# Antibody Fv designs against an AlpA family phage regulatory protein

The target, an AlpA family phage regulatory protein from Rhodobacterales: MEQETYPERLLPMDDVEAMTGKKRATIYRDIALGRFPAPVKSGGSSRWLLSELLGYIGELKAMRDGMREPAQ

The starting Fv, numbered sequentially along each chain: VH: QVQLQQPGAELVQPGTSVRLSCKASGYTFNSYRMHWVKQRPGQGLEWIGEIIVGTDKTNYNEKFKTKATLTVDKSSSTAYMQLSSLTSEDSAVYYCTRSGLLILNLNYWGQGTLVTVSA VL: DIQMTQSPASLSASVGETVTITCRASGNIGNNLAWYQQKQGKSPQLLVYNANRLADGVPSRFSGSESGTQYSLKINSLQPEDFGSYYCQHYSDGSSTFGSGTKLELK

The two are predicted to dock like this:
């Protein structure tokens, strides 16, 4: 089975939901609020860049690890 | 390496408009917010507003809502701020500075553009 | 809207001294506070985020703390490169407010 050969991928909504654990409605609400990466259009369908989703997940990791004080 | 490039100075006439540029490089421009900050000579920092590059959504400090307009050109990775109806109160250094979508501290700053509204 | 009251406005100190700069928020901002250093003629630089976390590359002589709505930046054993201006910043989604600044000068 061939492995991906490009650093960038376009992901459909189902993959975005699986990857982030967010439902479609939440994703679009967060986009409107500026808290989630905006999609691009590919053939009239919304798609998300893998690199931008990984960056978003990286921000969540940094918030957990860098923005929280230890429990007291 | 993240860089935000701004022209060093602009000399402008009262009552006119000026458009300041901020060219971004070294990161995915569309995945971040761009902020603008004013500093008059010898004075503190004032937040003007932000643009969420991926959606073009803007949020402004109330003081600047009619003074500043924030836009982006995604194809050139350049953020713009237009300042309208210039007066001497607008003579200042203007910085562009980047934040994440969720992490909102301002870790990367341009060198600033000195705007001088002629006497 | 949240206001940030920063004090003192200016402070004179000698190399080797320890100084503390404070900001008081007009309401509850949690840990959504950063500290910046600005040297003469330069852009601001992030020192502390999340009230008490050092940014990468910032010397450990800097520390941030919070108590209620009061936030402090402490600089232990001042070095020559530490003189300049310091600003606190409250940040939130769609809004940001800087303190008025503290100018730290060599005595």
């Amino acid at each position: 089975m061939e492995q991906e050969t490009y650093p960038e991928r376009l992901l459909p909504m189902d993959d975005v939901e699986a990857m982030t654990g967010k439902k479609r409605a939440t994703i679009y609400r967060d986009i409107a609020l500026g808290r989630f990466p905006a999609p691009v259009k590919s053939g009239g369908s919304s798609r998300w860049l893998l690199s931008e989703l990984l960056g978003y997940i990286g921000e969540l990791k940094a918030m957990r690890d860098g923005m929280r004080e230890p429990a007291q | 390496q993240v860089q935000l490039q701004q022209p060093g100075a602009e000399l402008v006439q009262p009552g006119t408009s000026v458009r300041l540029s901020c060219k971004a490089s070294g990161y995915t421009f569309n995945s971040y917010r761009m902020h603008w900050v004013k500093q008059r000579p010898g004075q503190g920092l004032e937040w003007i507003g932000e643009i969420i590059v991926g959606t073009d959504k803007t949020n402004y400090n109330e003081k600047f809502k009619t003074k500043a307009t924030l836009t982006v050109d995604k194809s050139s990775s350049t953020a713009y701020m237009q300042l309208s109806s210039l007066t001497s109160e607008d003579s200042a250094v203007y910085y562009c500075t980047r934040s994440g979508l969720l992490i909102l501290n301002l870790n990367y700053w341009g060198q600033g553009t000195l705007v001088t509204v002629s006497a | 809207d949240i206001q940030m009251t920063q004090s003192p406005a200016s402070l004179s100190a000698s190399v080797g001294e320890t100084v503390t700069i404070t900001c008081r928020a007009s309401g509850n901002i949690g840990n959504n506070l950063a500290w910046y250093q600005q040297k003469q003629g330069k852009s601001p630089q992030l020192l502390v985020y999340n009230a008490n976390r050092l940014a990468d590359g910032v010397p450990s002589r800097f520390s941030g703390s919070e108590s209620g709505t009061q936030y402090s930046l402490k600089i232990n054993s001042l070095q020559p490169e530490d003189f300049g201006s310091y600003y606190c910043q409250h940040y939130s989604d769609g809004s940001s407010t800087f303190g008025s600044g503290t100018k730290l000068e060599l005595k």

All structures here were computed, and every verdict on binding is a prediction drawn from those models rather than a measurement.

## Round 1: H:T28S + H:N105S + L:N50Q

In the heavy chain (H:), H:T28 of CDR-H1 packed against target E52, while H:N105 of CDR-H3 had no steady contact. In the light chain (L:), L:N50 of CDR-L2 grazed G66 and M67; unprefixed residues are the target's.

The variant was predicted to bind better and became the parent, the best design so far. In a shifted pose, H:S28 hydrogen-bonded to E52, L:Q50 brushed A62, M63 and G66, and H:S105 still lacked a partner. The new bond may have helped, but no change was isolated.

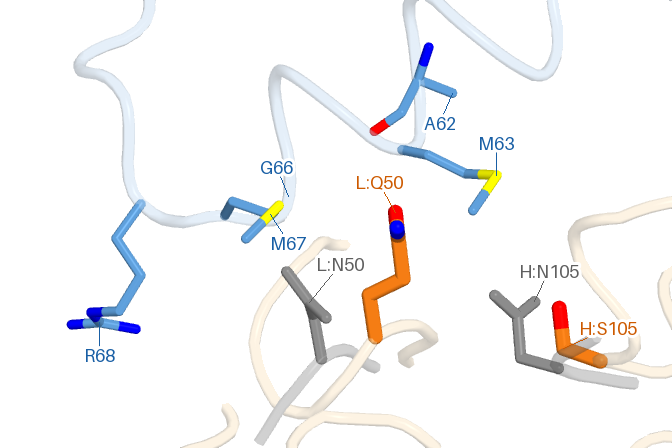
L:N50Q and H:N105S near A62, M63 and G66, with old side chains gray, new ones orange and target residues blue. Only one of the repeated predictions is pictured each time, with dashes for its possible hydrogen bonds; only those that persist from model to model count as bonds in the text.

## Round 2: H:S28K + H:I103W

H:S28 held the bond to E52. H:I103, in CDR-H3, packed on helical E59, A62 and M63 and bonded to E59 through its backbone.

This pair ranked worse. The pose moved, lysine only skimmed E52 and its surroundings, and tryptophan lost the backbone bond and most of the packing. The indole was perhaps too bulky to lie against the helix.

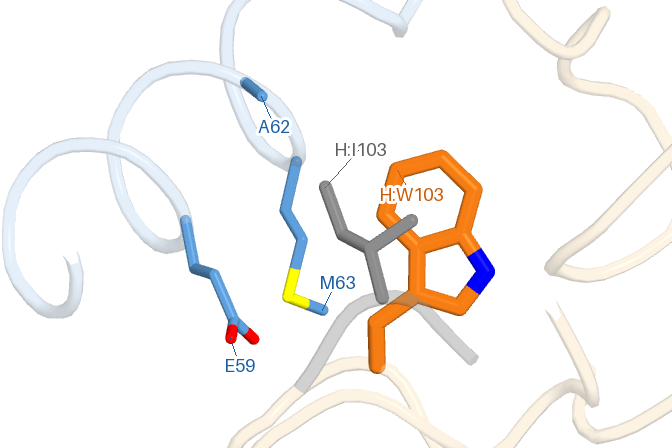
H:I103W beside E59, A62 and M63.

## Round 3: H:R98E + H:L101Y

H:R98, at the base of CDR-H3, had no steady target contact. H:L101 lay on loop residues F36 and P37, its backbone bonded to E59.

The predicted effect was strongly negative. Tyrosine kept those contacts and added packing on R35 and E59, so the contacts offered no explanation. The ring may have fitted poorly, or the charge reversal may have unsettled CDR-H3.

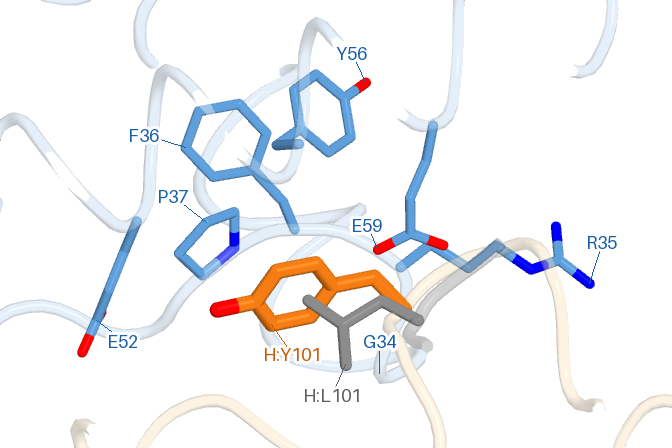
H:L101Y among R35, F36, P37 and E59.

## Round 4: H:G26D + H:G54L + H:L101I

H:G26 in CDR-H1 made no lasting contact, H:G54 in CDR-H2 grazed A38, and H:L101 rested on F36 and P37.

The design ranked far worse. H:D26 found no partner, H:L54 packed on P37 and A38, and H:I101 exchanged F36 for R35. Isoleucine's branching near the backbone may have hurt, as may the loss of flexible glycines.

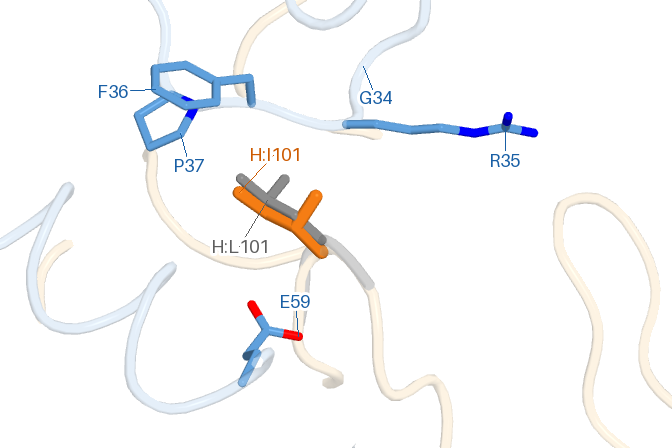
H:L101I near R35, F36 and P37.

## Round 5: H:G26M + H:I103L

H:G26 lacked a steady partner, whereas H:I103 lay along E59, A62 and M63.

These changes were predicted to improve binding and were carried forward. H:M26 made no steady contact either. H:L103 kept the backbone bond and the packing on E59 and M63, while H:S28 lost its bond to E52. Leucine's shape may have suited the helix better, though the contacts showed no clear gain.

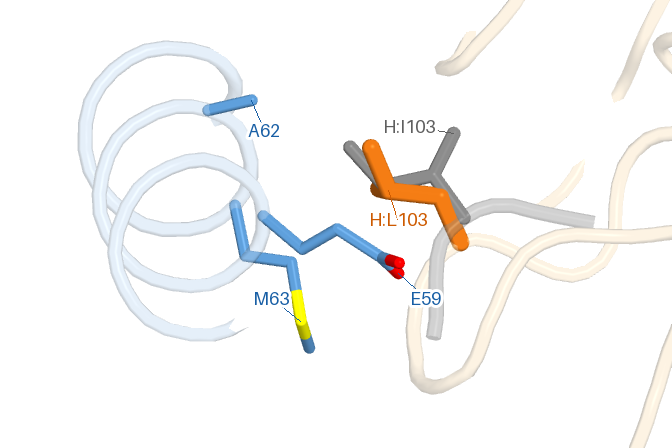
H:I103L against E59, A62 and M63.

## Round 6: H:L101I + H:L103F

In the new parent, H:L101 packed on R35, F36, P37 and Y56, and H:L103 on E59 and M63.

The variant was predicted to bind much worse. Both replacements kept the same partners, although H:I52 in CDR-H2 came off L33. Hydrophobic character alone seemed insufficient here; side-chain shape probably mattered too.

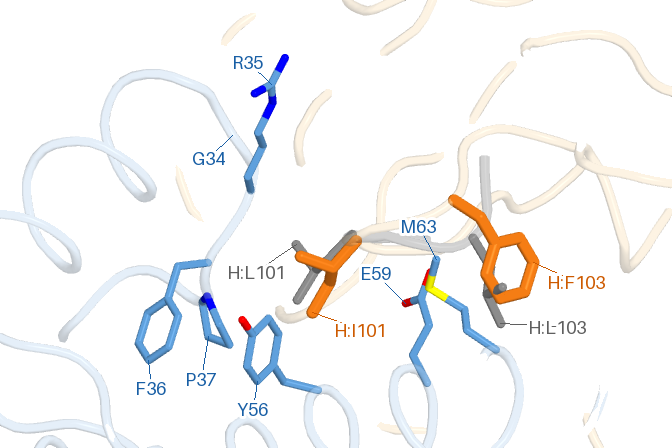
H:L101I and H:L103F with F36, P37, Y56, E59 and M63.

## Round 7: H:S31Y + H:G100R

H:S31 in CDR-H1 packed on P37 and bonded to the A38 backbone. H:G100 in CDR-H3 lightly touched E59.

The pair was predicted to be harmful. Tyrosine bonded to E59 and the Y56 backbone instead of A38, and arginine packed on E59 without a salt bridge. The pose shifted, moving H:R33 and H:I52 from L33 to G34. The larger side chains may have displaced the Fv from a better seat.

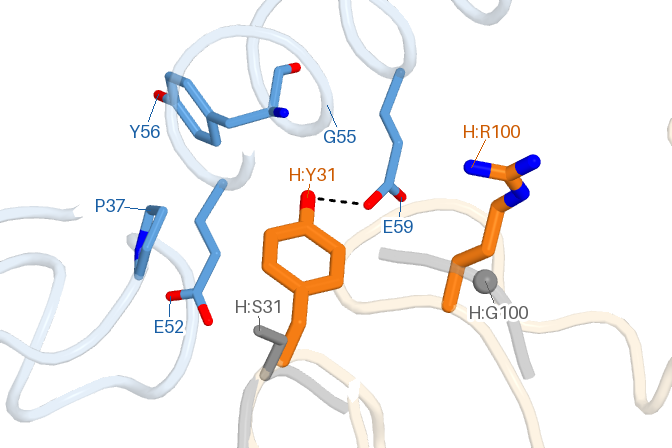
H:S31Y and H:G100R near P37, Y56 and E59, with the old binder laid onto the new pose.

## Round 8: H:S31I + H:L102H

H:S31 bonded to the A38 backbone. H:L102, in CDR-H3, packed broadly on R35 and helical Y56, E59, L60 and M63.

Binding was predicted to be greatly impaired. In an altered pose, isoleucine, lacking a hydroxyl, lost the A38 bond. Histidine bonded to the R35 backbone but gave up packing on E59, L60 and M63, suggesting that a polar ring covered this largely hydrophobic patch poorly.

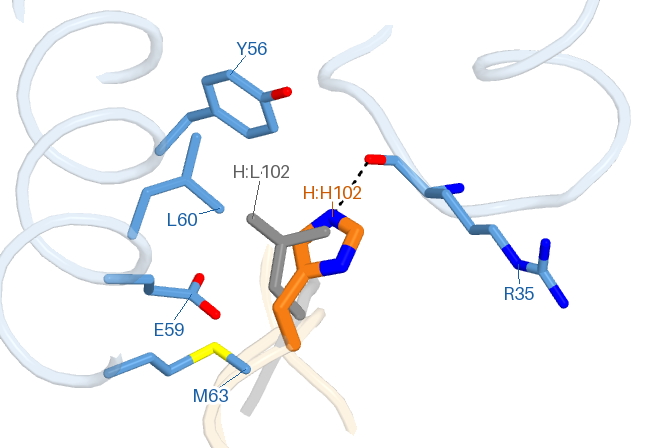
H:L102H with R35, Y56, L60 and M63.

## Round 9: H:N30V + H:I52V + H:L101K

H:N30 in CDR-H1 brushed A38, H:I52 packed on L33, and H:L101 spanned R35, F36, P37 and Y56.

The combination ranked much worse. Both valines kept their predecessors' partners, but lysine lost Y56, and packing by H:S31 on P37 and H:L102 on R35 disappeared. A positive charge among nonpolar groups, close to R35, was a plausible cost.

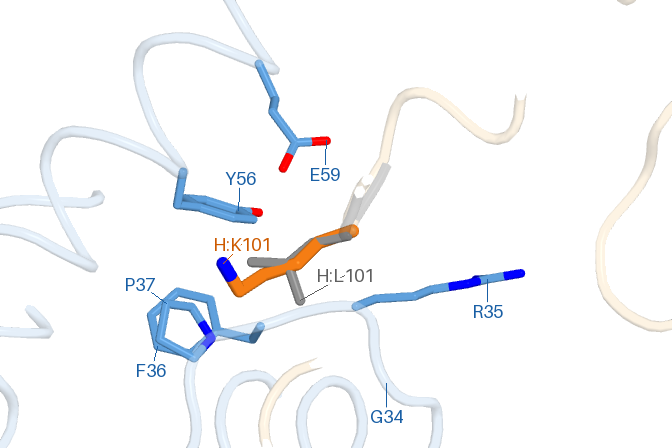
H:L101K beside R35, F36, P37 and Y56.

## Round 10: H:G100K + H:L102E

H:G100 just reached E59, while H:L102 covered the patch around Y56, L60 and M63.

The predicted effect was large and negative. Lysine packed on E59 without forming an ion pair. Glutamate gained a salt bridge to R35, but approached the like charge of D30 and stopped packing on E59 and L60. The bridge probably could not repay burying a carboxylate in place of leucine.

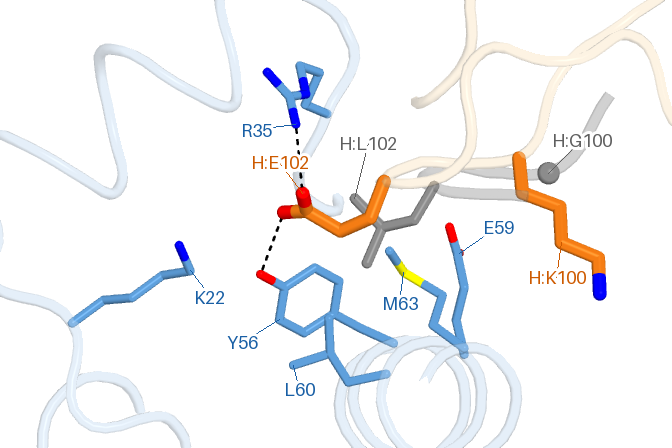
H:L102E and H:G100K near R35, Y56, E59 and M63.

## Round 11: H:S28T + H:L101M + L:Q50N

H:S28 now only grazed E52, H:L101 lay between the target loop and Y56, and L:Q50 bonded to the A62 backbone.

This design was predicted to bind worse. Threonine bonded to E52 and methionine kept leucine's partners, but asparagine lost the A62 bond. H:S31 switched from A38 to E52, and H:R33 and H:I52 released L33. Those losses may have outweighed the gains at E52.

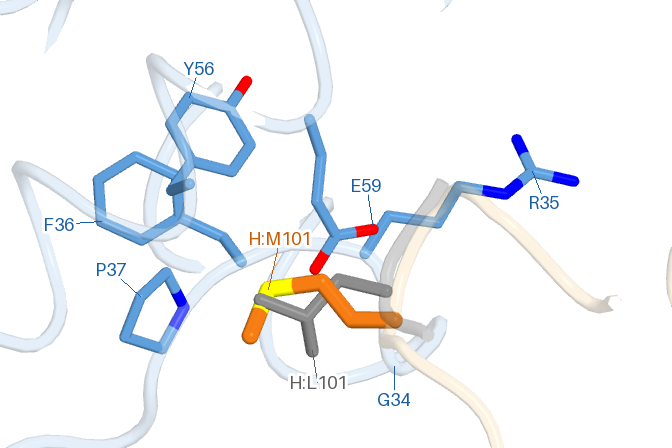
H:L101M among R35, F36, P37 and Y56.

## Round 12: H:T55N + L:Q50N

H:T55 in CDR-H2 packed on A32, and L:Q50 held its bond to A62.

The pair was predicted to be harmless, ranking about level with the parent, which was retained. H:N55 bonded to the A32 backbone, whereas L:N50 merely brushed A62 and M63. Either both positions were tolerant or their effects canceled.

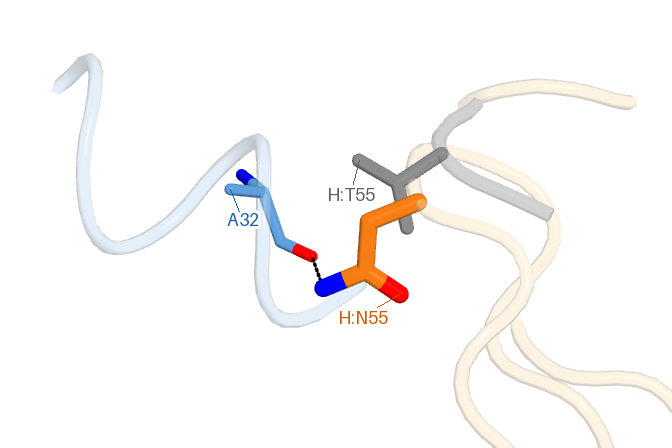
H:T55N next to A32.

## Round 13: H:S28F + H:L102W

H:S28 made glancing contact with E52, and H:L102 nestled against Y56, L60 and M63.

The variant ranked far worse. It could not be placed reliably on the target, so its contacts were unknown. Tryptophan may have overfilled the leucine's space, though phenylalanine could have contributed.

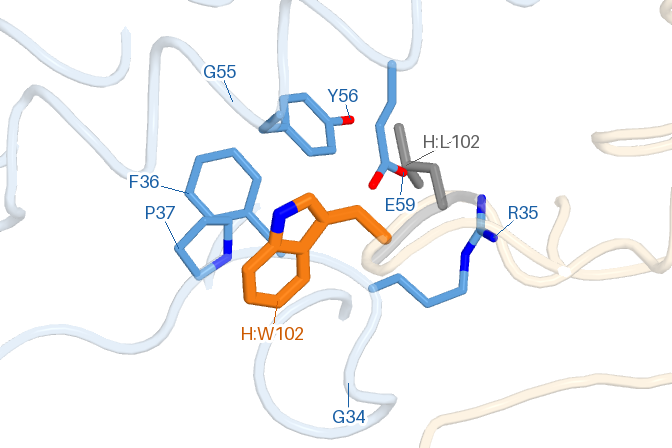
H:L102W in an uncertain model near R35, Y56 and E59.

## Round 14: H:S31R + H:L103K

H:S31 sat against P37 and A38, and H:L103 against E59 and M63.

The changes were predicted to be very harmful. Arginine left the target loop for a salt bridge with E59, lysine stopped packing on E59, and the shifted Fv lost its hold on L33. Charges complementary to E59 apparently could not replace the close fit of serine and leucine.

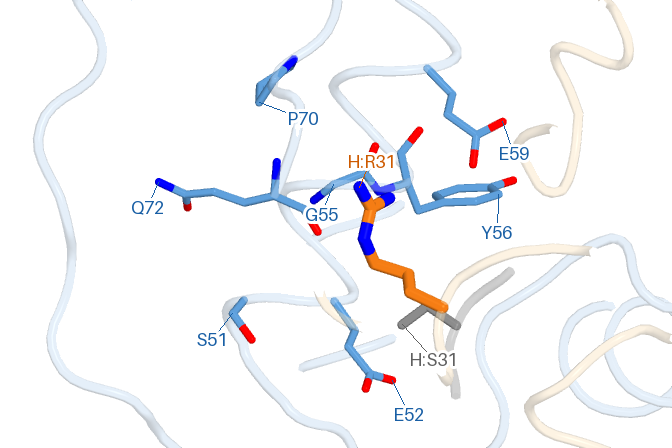
H:S31R near E52, G55 and E59, with the old binder laid onto the new pose.

## Round 15: H:M26G + L:Q50N

H:M26 had no steady contact, and L:Q50 bonded to the A62 backbone. Both changes restored starting residues.

The design ranked better and became the parent. Neither restored residue touched the target steadily, but nearby L:R53 gained packing on D65 and G66 and a bond to the D65 backbone. The benefit was probably indirect, and it suggested that H:I103L had driven the gain in round 5.

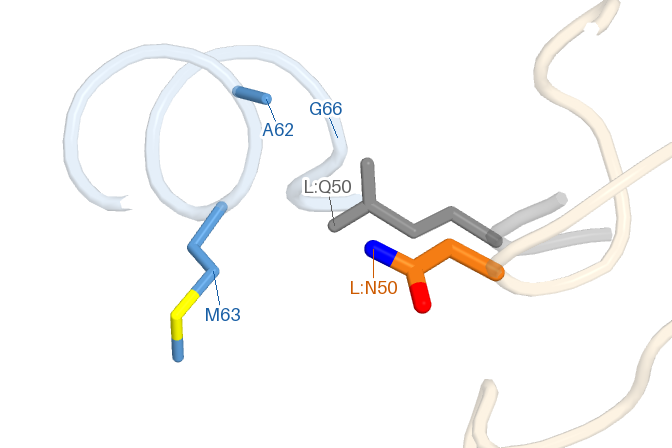
L:Q50N near A62, M63 and G66.

## Round 16: H:L101R + H:L103P

H:L101 packed on R35, F36, P37 and Y56, and H:L103 on E59, A62 and M63. Both backbones bonded to E59.

The variant was predicted to bind far worse, and its placement was too uncertain to assign contacts. Proline has no backbone NH to offer E59, and arginine would bring charge to a mostly nonpolar site; either could have been responsible.

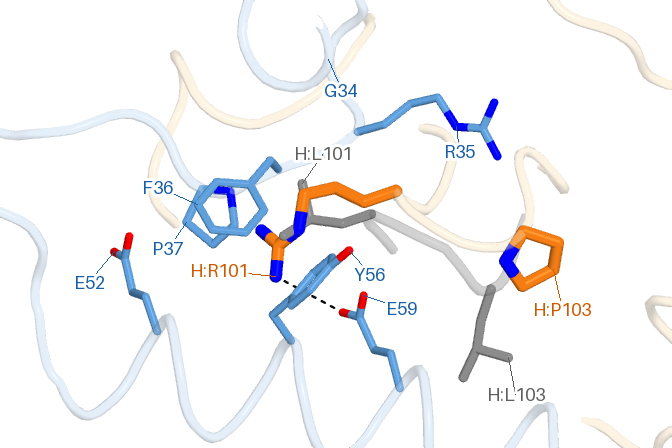
H:L101R and H:L103P in an uncertain model near R35, Y56 and E59.

## The best design

The round 15 design ranked best overall. It carried H:T28S + H:I103L + H:N105S, had a confidently modeled interface, and was predicted to bind far better than the start.

Its sequence: VH: QVQLQQPGAELVQPGTSVRLSCKASGYSFNSYRMHWVKQRPGQGLEWIGEIIVGTDKTNYNEKFKTKATLTVDKSSSTAYMQLSSLTSEDSAVYYCTRSGLLLLSLNYWGQGTLVTVSA VL: DIQMTQSPASLSASVGETVTITCRASGNIGNNLAWYQQKQGKSPQLLVYNANRLADGVPSRFSGSESGTQYSLKINSLQPEDFGSYYCQHYSDGSSTFGSGTKLELK

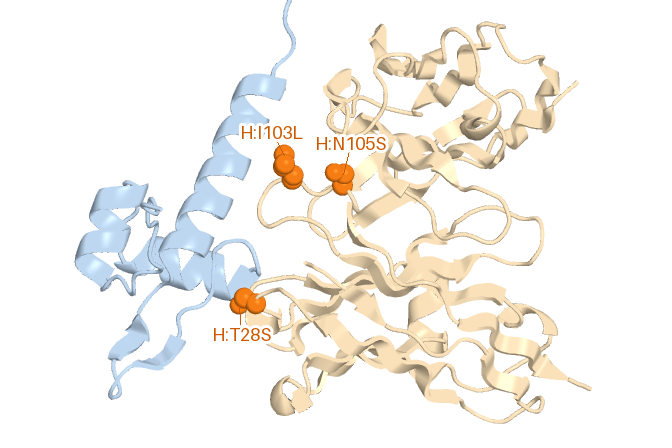
The final complex, with the target pale blue, the binder pale orange and side chains that differ from the start as orange spheres.

## What the target wants from a binder

The predictions favored three consecutive leucines in CDR-H3, their backbones hydrogen-bonded to E59. H:L101 covered R35, F36, P37 and Y56; H:L102 covered Y56, E59, L60 and M63; and H:L103 lay along E59, A62 and M63. Every variant replacing one of these leucines ranked worse, although each also carried other changes.

Around this core, the models favored a small hydroxyl side chain at H:31 for the A38 backbone, a compact glycine at H:100, and aliphatic packing by H:I52 on L33, whose backbone bonded to H:R33. L:R53 held the D65 backbone, while the acidic L:D93 and framework L:E66 paired with R35 and R68. H:55 appeared to accept either threonine or asparagine.

The predictions argued against rings, charges or β-branching in the leucine stretch, and against bulk at H:31. New salt bridges and extra contacts did not rescue designs that disturbed this snug, largely hydrophobic fit.